# Substitutions in a minibinder against a PIN domain-containing protein

The target is a PIN domain-containing protein from Pseudomonadota.

Target sequence: MVIDTNVVLDLLHFDDATARPLRFALEDGRVRCVVTDATLEEWRRVLAYPEFGLDDARQTALFSRYQTLAGTAKALEMCAGLPRCSDPDDQKFIELAAAVRAQGLVSKDRAVLKLRRRCAPVFRVMTPAEAVRWLDNTVACGRQSASCG

Starting binder sequence: SIRAILETVLRATKLLYQAVVRKGKKSPVAKYARDTLLNSIDNVEDAIESYESQARRIGSSSKAALLRLIRRYKQFAKDTEHRIGQLFDLYDKL

Predicted structure:
């Protein structure tokens, strides 16, 4: 799975109850999250936004927590024919999801969600609630989709 | 649950206000808050659809109480969506 930064905030900083089953699945190893240096650097920048009121120790702890939960993607090849997101900061998540053949990209960003149908041949675009329902179906079937390499 | 969605709405509303005051409507945190509020509306609508499906399957005296609850949640979703729109329109003009 690839998870955009705003959903990572919900999972790790805010402990949002609607997304909590997704956090449990990541912690339990039922689902794997994949990152790059670019997506981790965005996480670092977001943790520093003054509106969140996080001191340096909390920023470091949350950064390390995400690094521990996620696996780093190896060398990535650009996939041809991917849709362009109107939010340029989100294009890296779309490209990462395609490159690692992720089961899904989890996002709340309207610009990303608009691309759902165009991404579907390659990977699923899901809201956090849809990802939680996807987990319930996977657990009910007793199967996991193939993880990225 | 509806309670979890309401907690998300309250948190995102506070963040939207703080972000607009600090850095204006184009703040990355204001964008996070807006997307979170819109996603919460979708989650309420999904919860309402689930309750409606359950109500169709109930053949007991509890059905009337459930339908009244569904009507309250529908009104809450409409009011919340309208209020979010008003807030974004106001902040866009500042």
């Amino acid at each position: 799975m690839v998870i955009d930064t705003n959903v990572v905030l919900d999972l790790l900083h805010f402990d949002d109850a609607t997304a909590r089953p997704l956090r449990f699945a990541l912690e339990d190893g039922r689902v794997r999250c994949v990152v790059t240096d670019a997506t981790l650097e965005e996480w670092r920048r977001v943790l520093a936004y003054p509106e969140f009121g996080l001191d340096d120790a909390r920023q470091t702890a949350l950064f390390s927590r995400y690094q521990t939960l996620a696996g780093t993607a190896k060398a990535l090849e650009m996939c041809a024919g991917l849709p362009r997101c109107s939010d340029p900061d989100d294009q890296k998540f779309i490209e990462l999801a395609a490159a690692v053949r992720a089961q899904g990209l989890v996002s709340k960003d309207r610009a990303v969600l608009k691309l759902r149908r165009r991404c579907a041949p390659v990977f699923r675009v899901m809201t956090p609630a849809e990802a939680v329902r996807w987990l319930d179906n996977t657990v009910a079937c007793g199967r996991q989709s193939a993880s990225c390499g | 649950s509806i309670r979890a969605i309401l907690e998300t709405v309250l948190r995102a509303t506070k963040l939207l206000y703080q972000a607009v005051v600090r850095k204006g409507k184009k703040s990355p945190v204001a964008k996070y808050a807006r997307d979170t509020l819109l996603n919460s509306i979708d989650n309420v609508e999904d919860a309402i659809e689930s309750y409606e499906s359950q109500a169709r399957r109930i053949g007991s005296s509890s059905k009337a109480a459930l339908l009244r609850l569904i009507r309250r949640y529908k009104q809450f979703a409409k009011d919340t969506e309208h209020r979010i729109g008003q807030l974004f329109d106001l902040y866009d003009k500042l």

All structures and binding effects described here are computed predictions, not measurements.

## Helix 2 and its flanks

Q: In step 1, binder Y32 rests against target N6, L9 and F14 and hydrogen-bonds to D10, while binder D46 forms a salt bridge with target R133. Would Y32K+D46W disrupt binding?

A: Yes, predicted binding is severely disrupted, and the starting design stays. The variant cannot be placed reliably on the target. Lysine probably makes a poor substitute for a ring on this partly nonpolar patch, though this step cannot separate the substitutions.

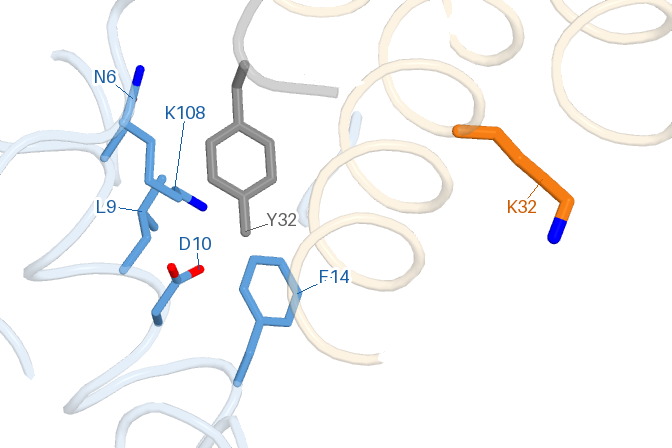
Y32K, overlaid on the earlier pose near target N6, D10 and F14, with the old side chain gray, the new one orange and target residues blue. These views use one predicted model apiece and draw its polar contacts as dashes; the text counts only contacts that most of the models share.

Q: Binder R22 lies against target P50 and E51, and binder L38 against target R110. Could R22A+L38V boost affinity?

A: No, binding is predicted to stay level, and neither substitution is kept. A22 loses steady contact, V38 only grazes target R110, and binder D42 loses its salt bridge to that arginine. These contacts seem dispensable.

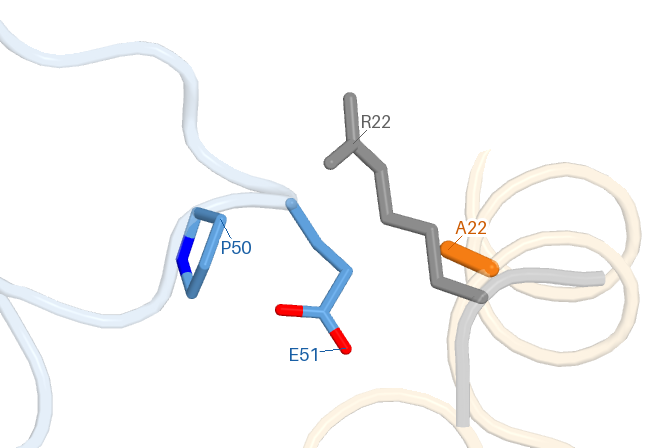
R22A beside target P50 and E51.

Q: At the same positions, is R22N+L38F worse at binding than the best design so far?

A: No, the two are predicted to be comparable, so the starting design remains. N22 has no lasting partner and F38 merely brushes target R110, suggesting that side-chain size matters little at position 38.

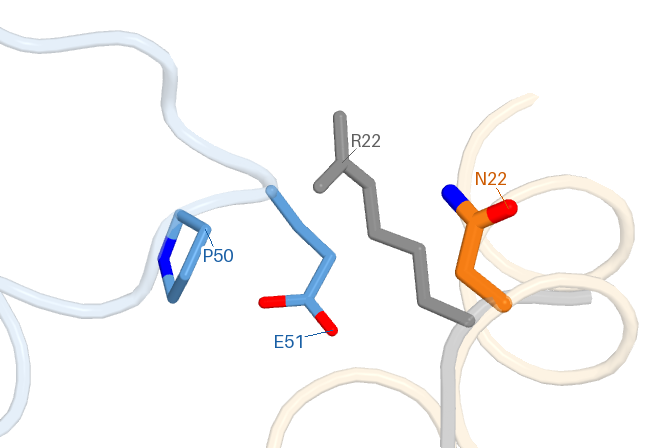
R22N beside target P50 and E51.

Q: Binder L38 and D42 meet target R110 through packing and a salt bridge, respectively. Would L38Q+D42P disrupt binding?

A: No, modelled binding looks undisturbed, though the pair is not adopted. Neither new residue holds on to the target, so R110 appears to be a minor partner. Even proline, usually a helix breaker, is tolerated.

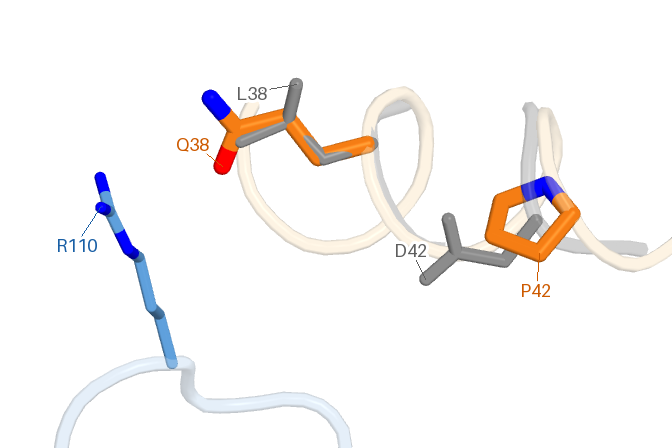
L38Q+D42P near target R110.

Q: Binder A4 grazes target A17 and T18, binder Y32 covers the patch around target L9, and binder T36 hydrogen-bonds to target K108. Could A4T+Y32R+T36W strengthen binding?

A: No, it is predicted to reduce binding greatly and is discarded. No dependable binding arrangement emerges. As in step 1, a positive side chain replaces Y32, making that a plausible cause, although bulky W36 may contribute.

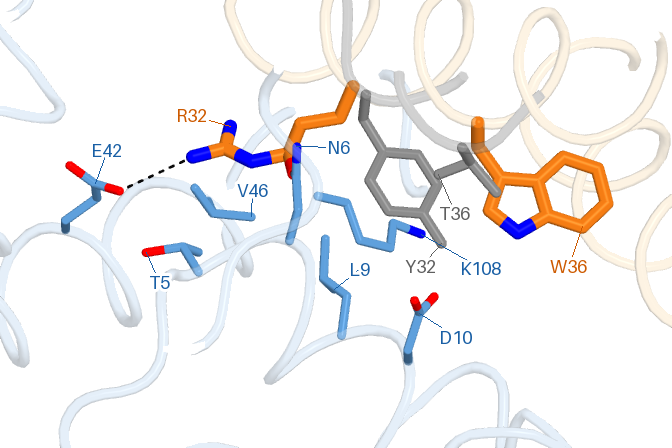
Y32R+T36W among target N6, L9, D10 and K108.

## The edges near target A17 and E51

Q: Binder A4 lightly touches target A17 and T18, binder loop residue S27 skims target E51, and binder D46 pairs with target R133. Is A4M+S27R+D46W worse at binding than the best design so far?

A: No, it is predicted to be better, and all three substitutions carry forward. M4 rests on target A17, R27 forms a salt bridge with target E51, and W46 lies against target R133. Added packing and charge pairing may outweigh the contacts lost by binder L15 and R22, but no single substitution can be credited. Tolerance of D46W here also points to Y32K as the problem in step 1.

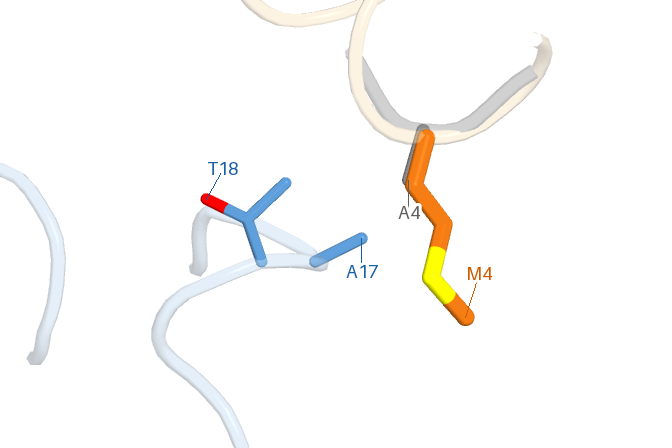
A4M beside target A17 and T18.

Q: Binder M4, R27 and P28 now meet target A17, E51 and Y49, respectively. Would M4D+R27K+P28L disrupt binding?

A: Yes, computed binding falls sharply, and the variant is dropped. D4 still meets target A17 and L28 reaches target V46 and Y49, but K27 loses the salt bridge. Arginine's longer reach and broader charged group may matter, as may placing a charge against nonpolar A17.

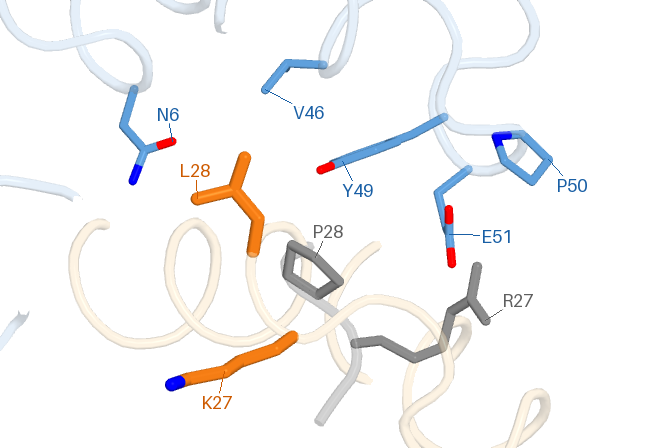
R27K+P28L near target V46, Y49 and E51.

Q: Binder R22 now lacks a steady partner, binder Y32 retains its patch around target L9, and binder D42 pairs with target R110. Could R22E+Y32Q+D42G boost affinity?

A: No, it is expected to weaken binding drastically and is rejected. The binder finds no reliable placement. Positions 22 and 42 tolerate other substitutions, so suspicion falls on losing the aromatic ring, even to an uncharged side chain.

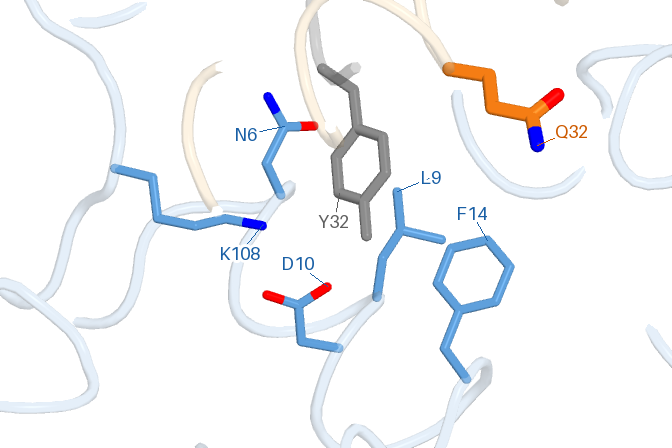
Y32Q, overlaid on the earlier pose near target N6, L9, D10 and F14.

Q: Binder R27 pairs with target E51, while binder N43 brushes target A129. Is R27H+N43G worse at binding than the best design so far?

A: Yes, it is predicted to be far worse and is set aside. H27 scarcely reaches target E51, and G43 has no steady contact. The lost salt bridge echoes step 7, though flexible glycine could also loosen helix 2.

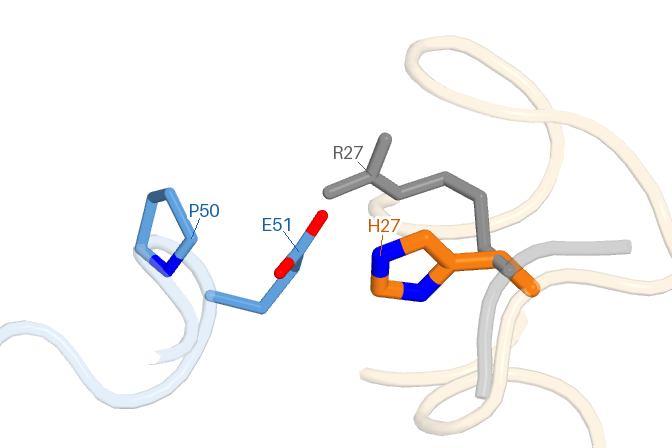
R27H beside target P50 and E51.

Q: Binder M4 rests on target A17, and binder I5 grazes target T18. Would M4P+I5R disrupt binding?

A: Yes, predicted binding weakens, so neither is kept. The new residues make similar contacts, but binder T8 and W46 stop packing against target D16 and R133. Proline may disturb the start of helix 1, subtly changing how the binder sits.

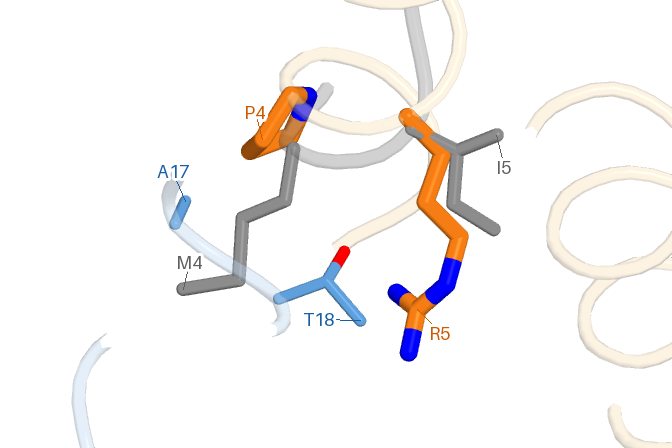
M4P+I5R beside target A17 and T18.

## Around target K108 and F14

Q: Binder E7 skims target A17, and binder N39 lies against target K108. Could E7L+N39H strengthen binding?

A: No, modelled binding declines, and the pair is left behind. L7 has no steady contact, while H39 touches target K108, T127, P128 and A129. Binder V29 loses target Y49, and binder D42 loses its salt bridge. Accommodating the ring may cost better packing elsewhere.

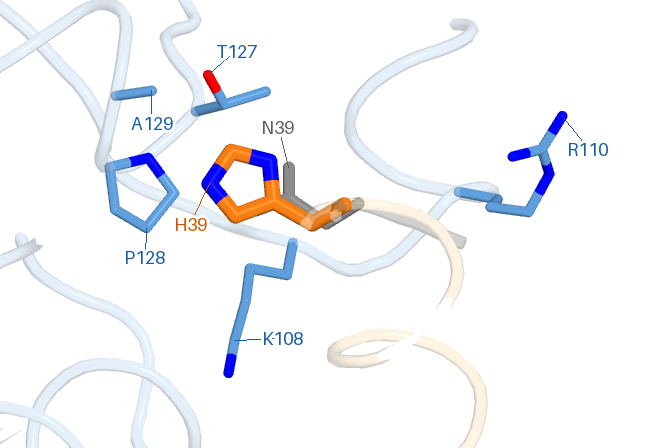
N39H among target K108, T127, P128 and A129.

Q: Binder R11 forms salt bridges with target D10 and D16 and leans on F14. Binder R22 is unengaged, and binder T36 hydrogen-bonds to target K108. Is R11S+R22Y+T36I worse at binding than the best design so far?

A: Yes, far worse in the prediction, and it is discarded. S11 and Y22 lack steady partners, I36 meets target L9 and F14, and the binder shifts, losing contacts from M4 and T8. Removing arginine from the acidic patch is a plausible cause.

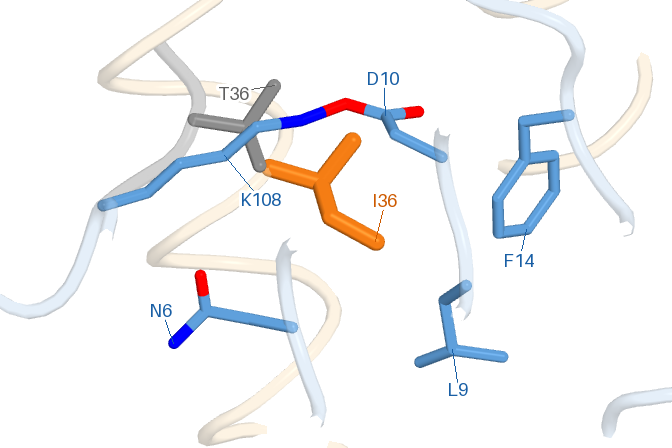
T36I near target L9, F14 and K108.

Q: Binder I5 brushes target T18, while binder D35 touches target K108 and sits near the like charge of D109. Would I5H+D35Q disrupt binding?

A: No, modelled binding looks about the same, and the step 6 design stays. H5 hydrogen-bonds to target T18 and Q35 to target N6. However, binder Y32 loses its bond to target D10 and its packing against F14, so gains and losses may cancel.

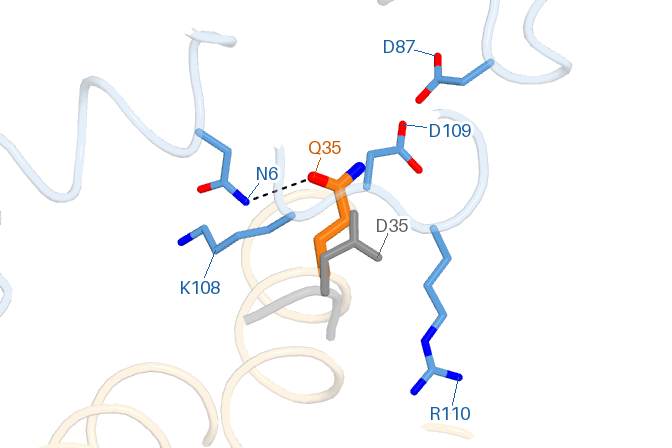
D35Q near target N6, K108 and D109.

## From target Y49 to the acidic patch

Q: Binder V29 nestles against target Y49, E51 and F52, while binder R22 has no stable contact. Could R22T+V29K boost affinity?

A: No, it is predicted to reduce binding greatly and is dropped. T22 stays unengaged and K29 retains only target E51. The binder shifts, bringing helix 3 to the target. Compact, nonpolar valine probably suits the aromatic surface better than charged lysine.

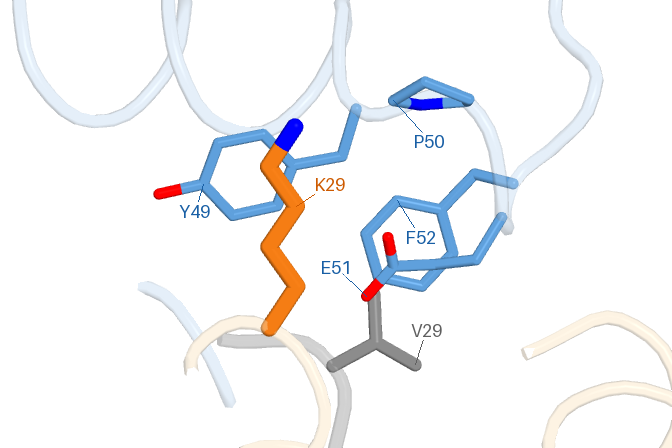
V29K beside target Y49, E51 and F52.

Q: Binder R11 pairs with target D10 and D16, binder L15 grazes target F14, and binder D42 pairs with target R110. Is R11G+L15I+D42P worse at binding than the best design so far?

A: Yes, it is expected to be far worse and is rejected. No trustworthy arrangement emerges. Since D42P is tolerated in step 4, losing R11 is the leading suspect, consistent with step 12.

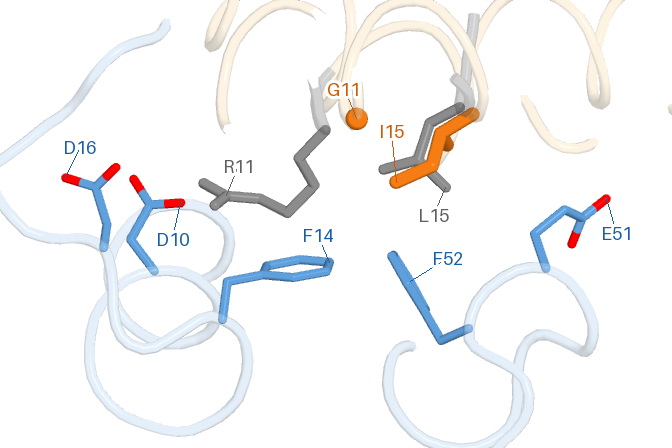
R11G+L15I near target D10, F14 and D16.

Q: Binder P28 rests on target Y49, while binder S53, farther along helix 2, has no steady contact. Would P28K+S53D disrupt binding?

A: No, it enhances predicted binding, and both substitutions carry forward. K28 keeps target Y49 and adds a salt bridge to D89, while D53 stays unengaged. The binder shifts: M4 and T8 lose their contacts, and helix 3 brings D79 to target A17 and R83 to target D10 and F14. The new charge pairs may explain the gain, though neither substitution is tested alone.

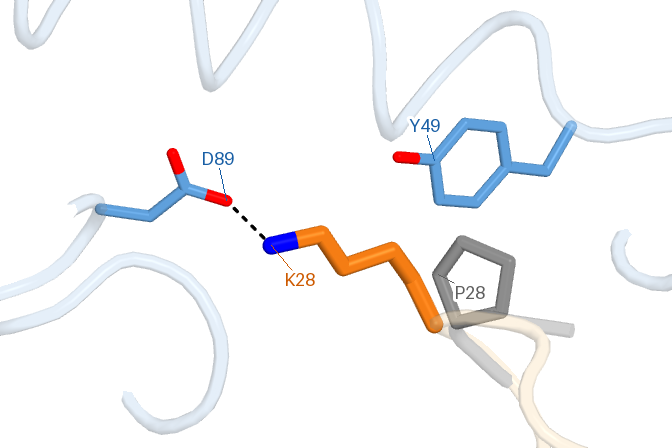
P28K beside target Y49 and D89.

Q: Binder R83 now forms salt bridges with target D10 and D16, and binder N39 touches target K108. Could N39Q+R83Y strengthen binding?

A: No, it is expected to weaken binding sharply and is not kept. Q39 still meets target K108. Y83 hydrogen-bonds to target D10 and lies against F14 and D16, but the binder shifts and its Q86 and K93 lose hydrogen bonds. A neutral ring apparently cannot replace the charge pairing.

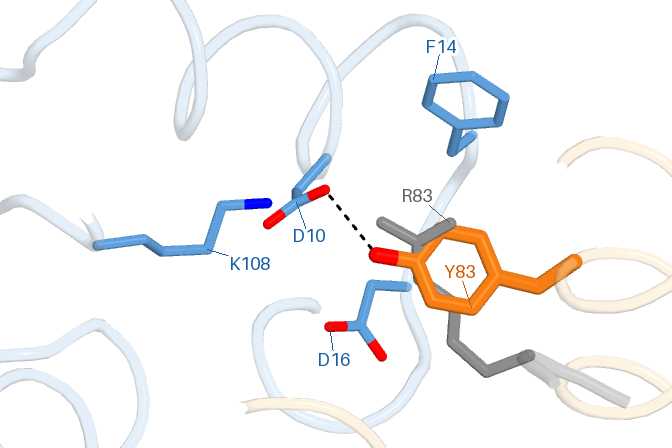
R83Y among target D10, F14, D16 and K108.

Q: On helix 3, binder L90 lies against target E51 and F52, while binder G85 has no steady partner. Is G85K+L90V worse at binding than the best design so far?

A: Yes, it is predicted to be worse and is dropped. K85 stays unengaged, V90 retains only target F52, and binder K93 loses its hydrogen bond to the target E51 backbone. Valine may be too short here.

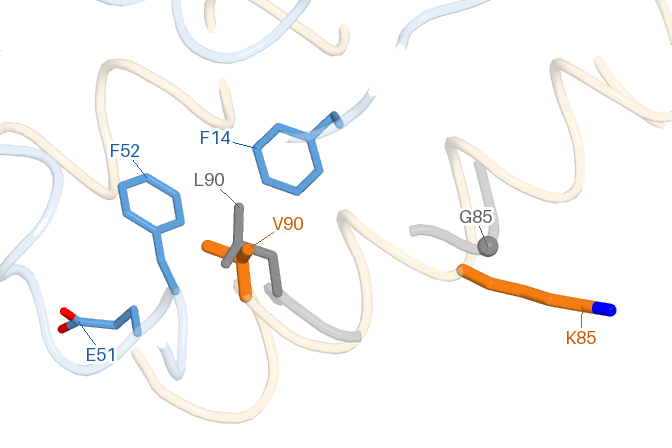
G85K+L90V near target F14, E51 and F52.

## The whole interface

The best design overall comes from step 16 and carries A4M+S27R+P28K+D46W+S53D. It is predicted to bind far better than the start, with a confidently modelled interface.

Final binder sequence: SIRMILETVLRATKLLYQAVVRKGKKRKVAKYARDTLLNSIDNVEWAIESYEDQARRIGSSSKAALLRLIRRYKQFAKDTEHRIGQLFDLYDKL

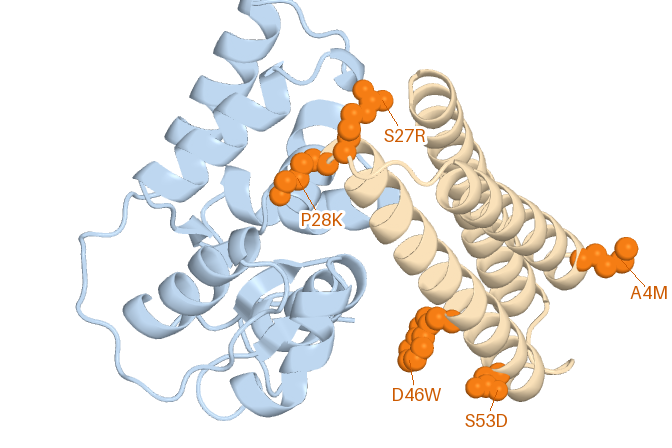
The final complex, with the target pale blue, the binder pale orange and side chains that differ from the start as orange spheres.

The predictions favor tyrosine at binder position 32 against target L9 and F14, with nonpolar V29 and L90 near target F52. They also favor arginine facing target D10 and D16, supplied by binder R11 in the earlier arrangement and R83 in the final one. Binder R27 and K28 add salt bridges to target E51 and D89, while binder positions 22, 38 and 42 appear permissive.

Because substitutions come in groups, these assignments are inferences. The predictions argue against replacing Y32 with a flexible polar side chain, charging position 29, shortening L90, or giving up the arginines paired with target acids.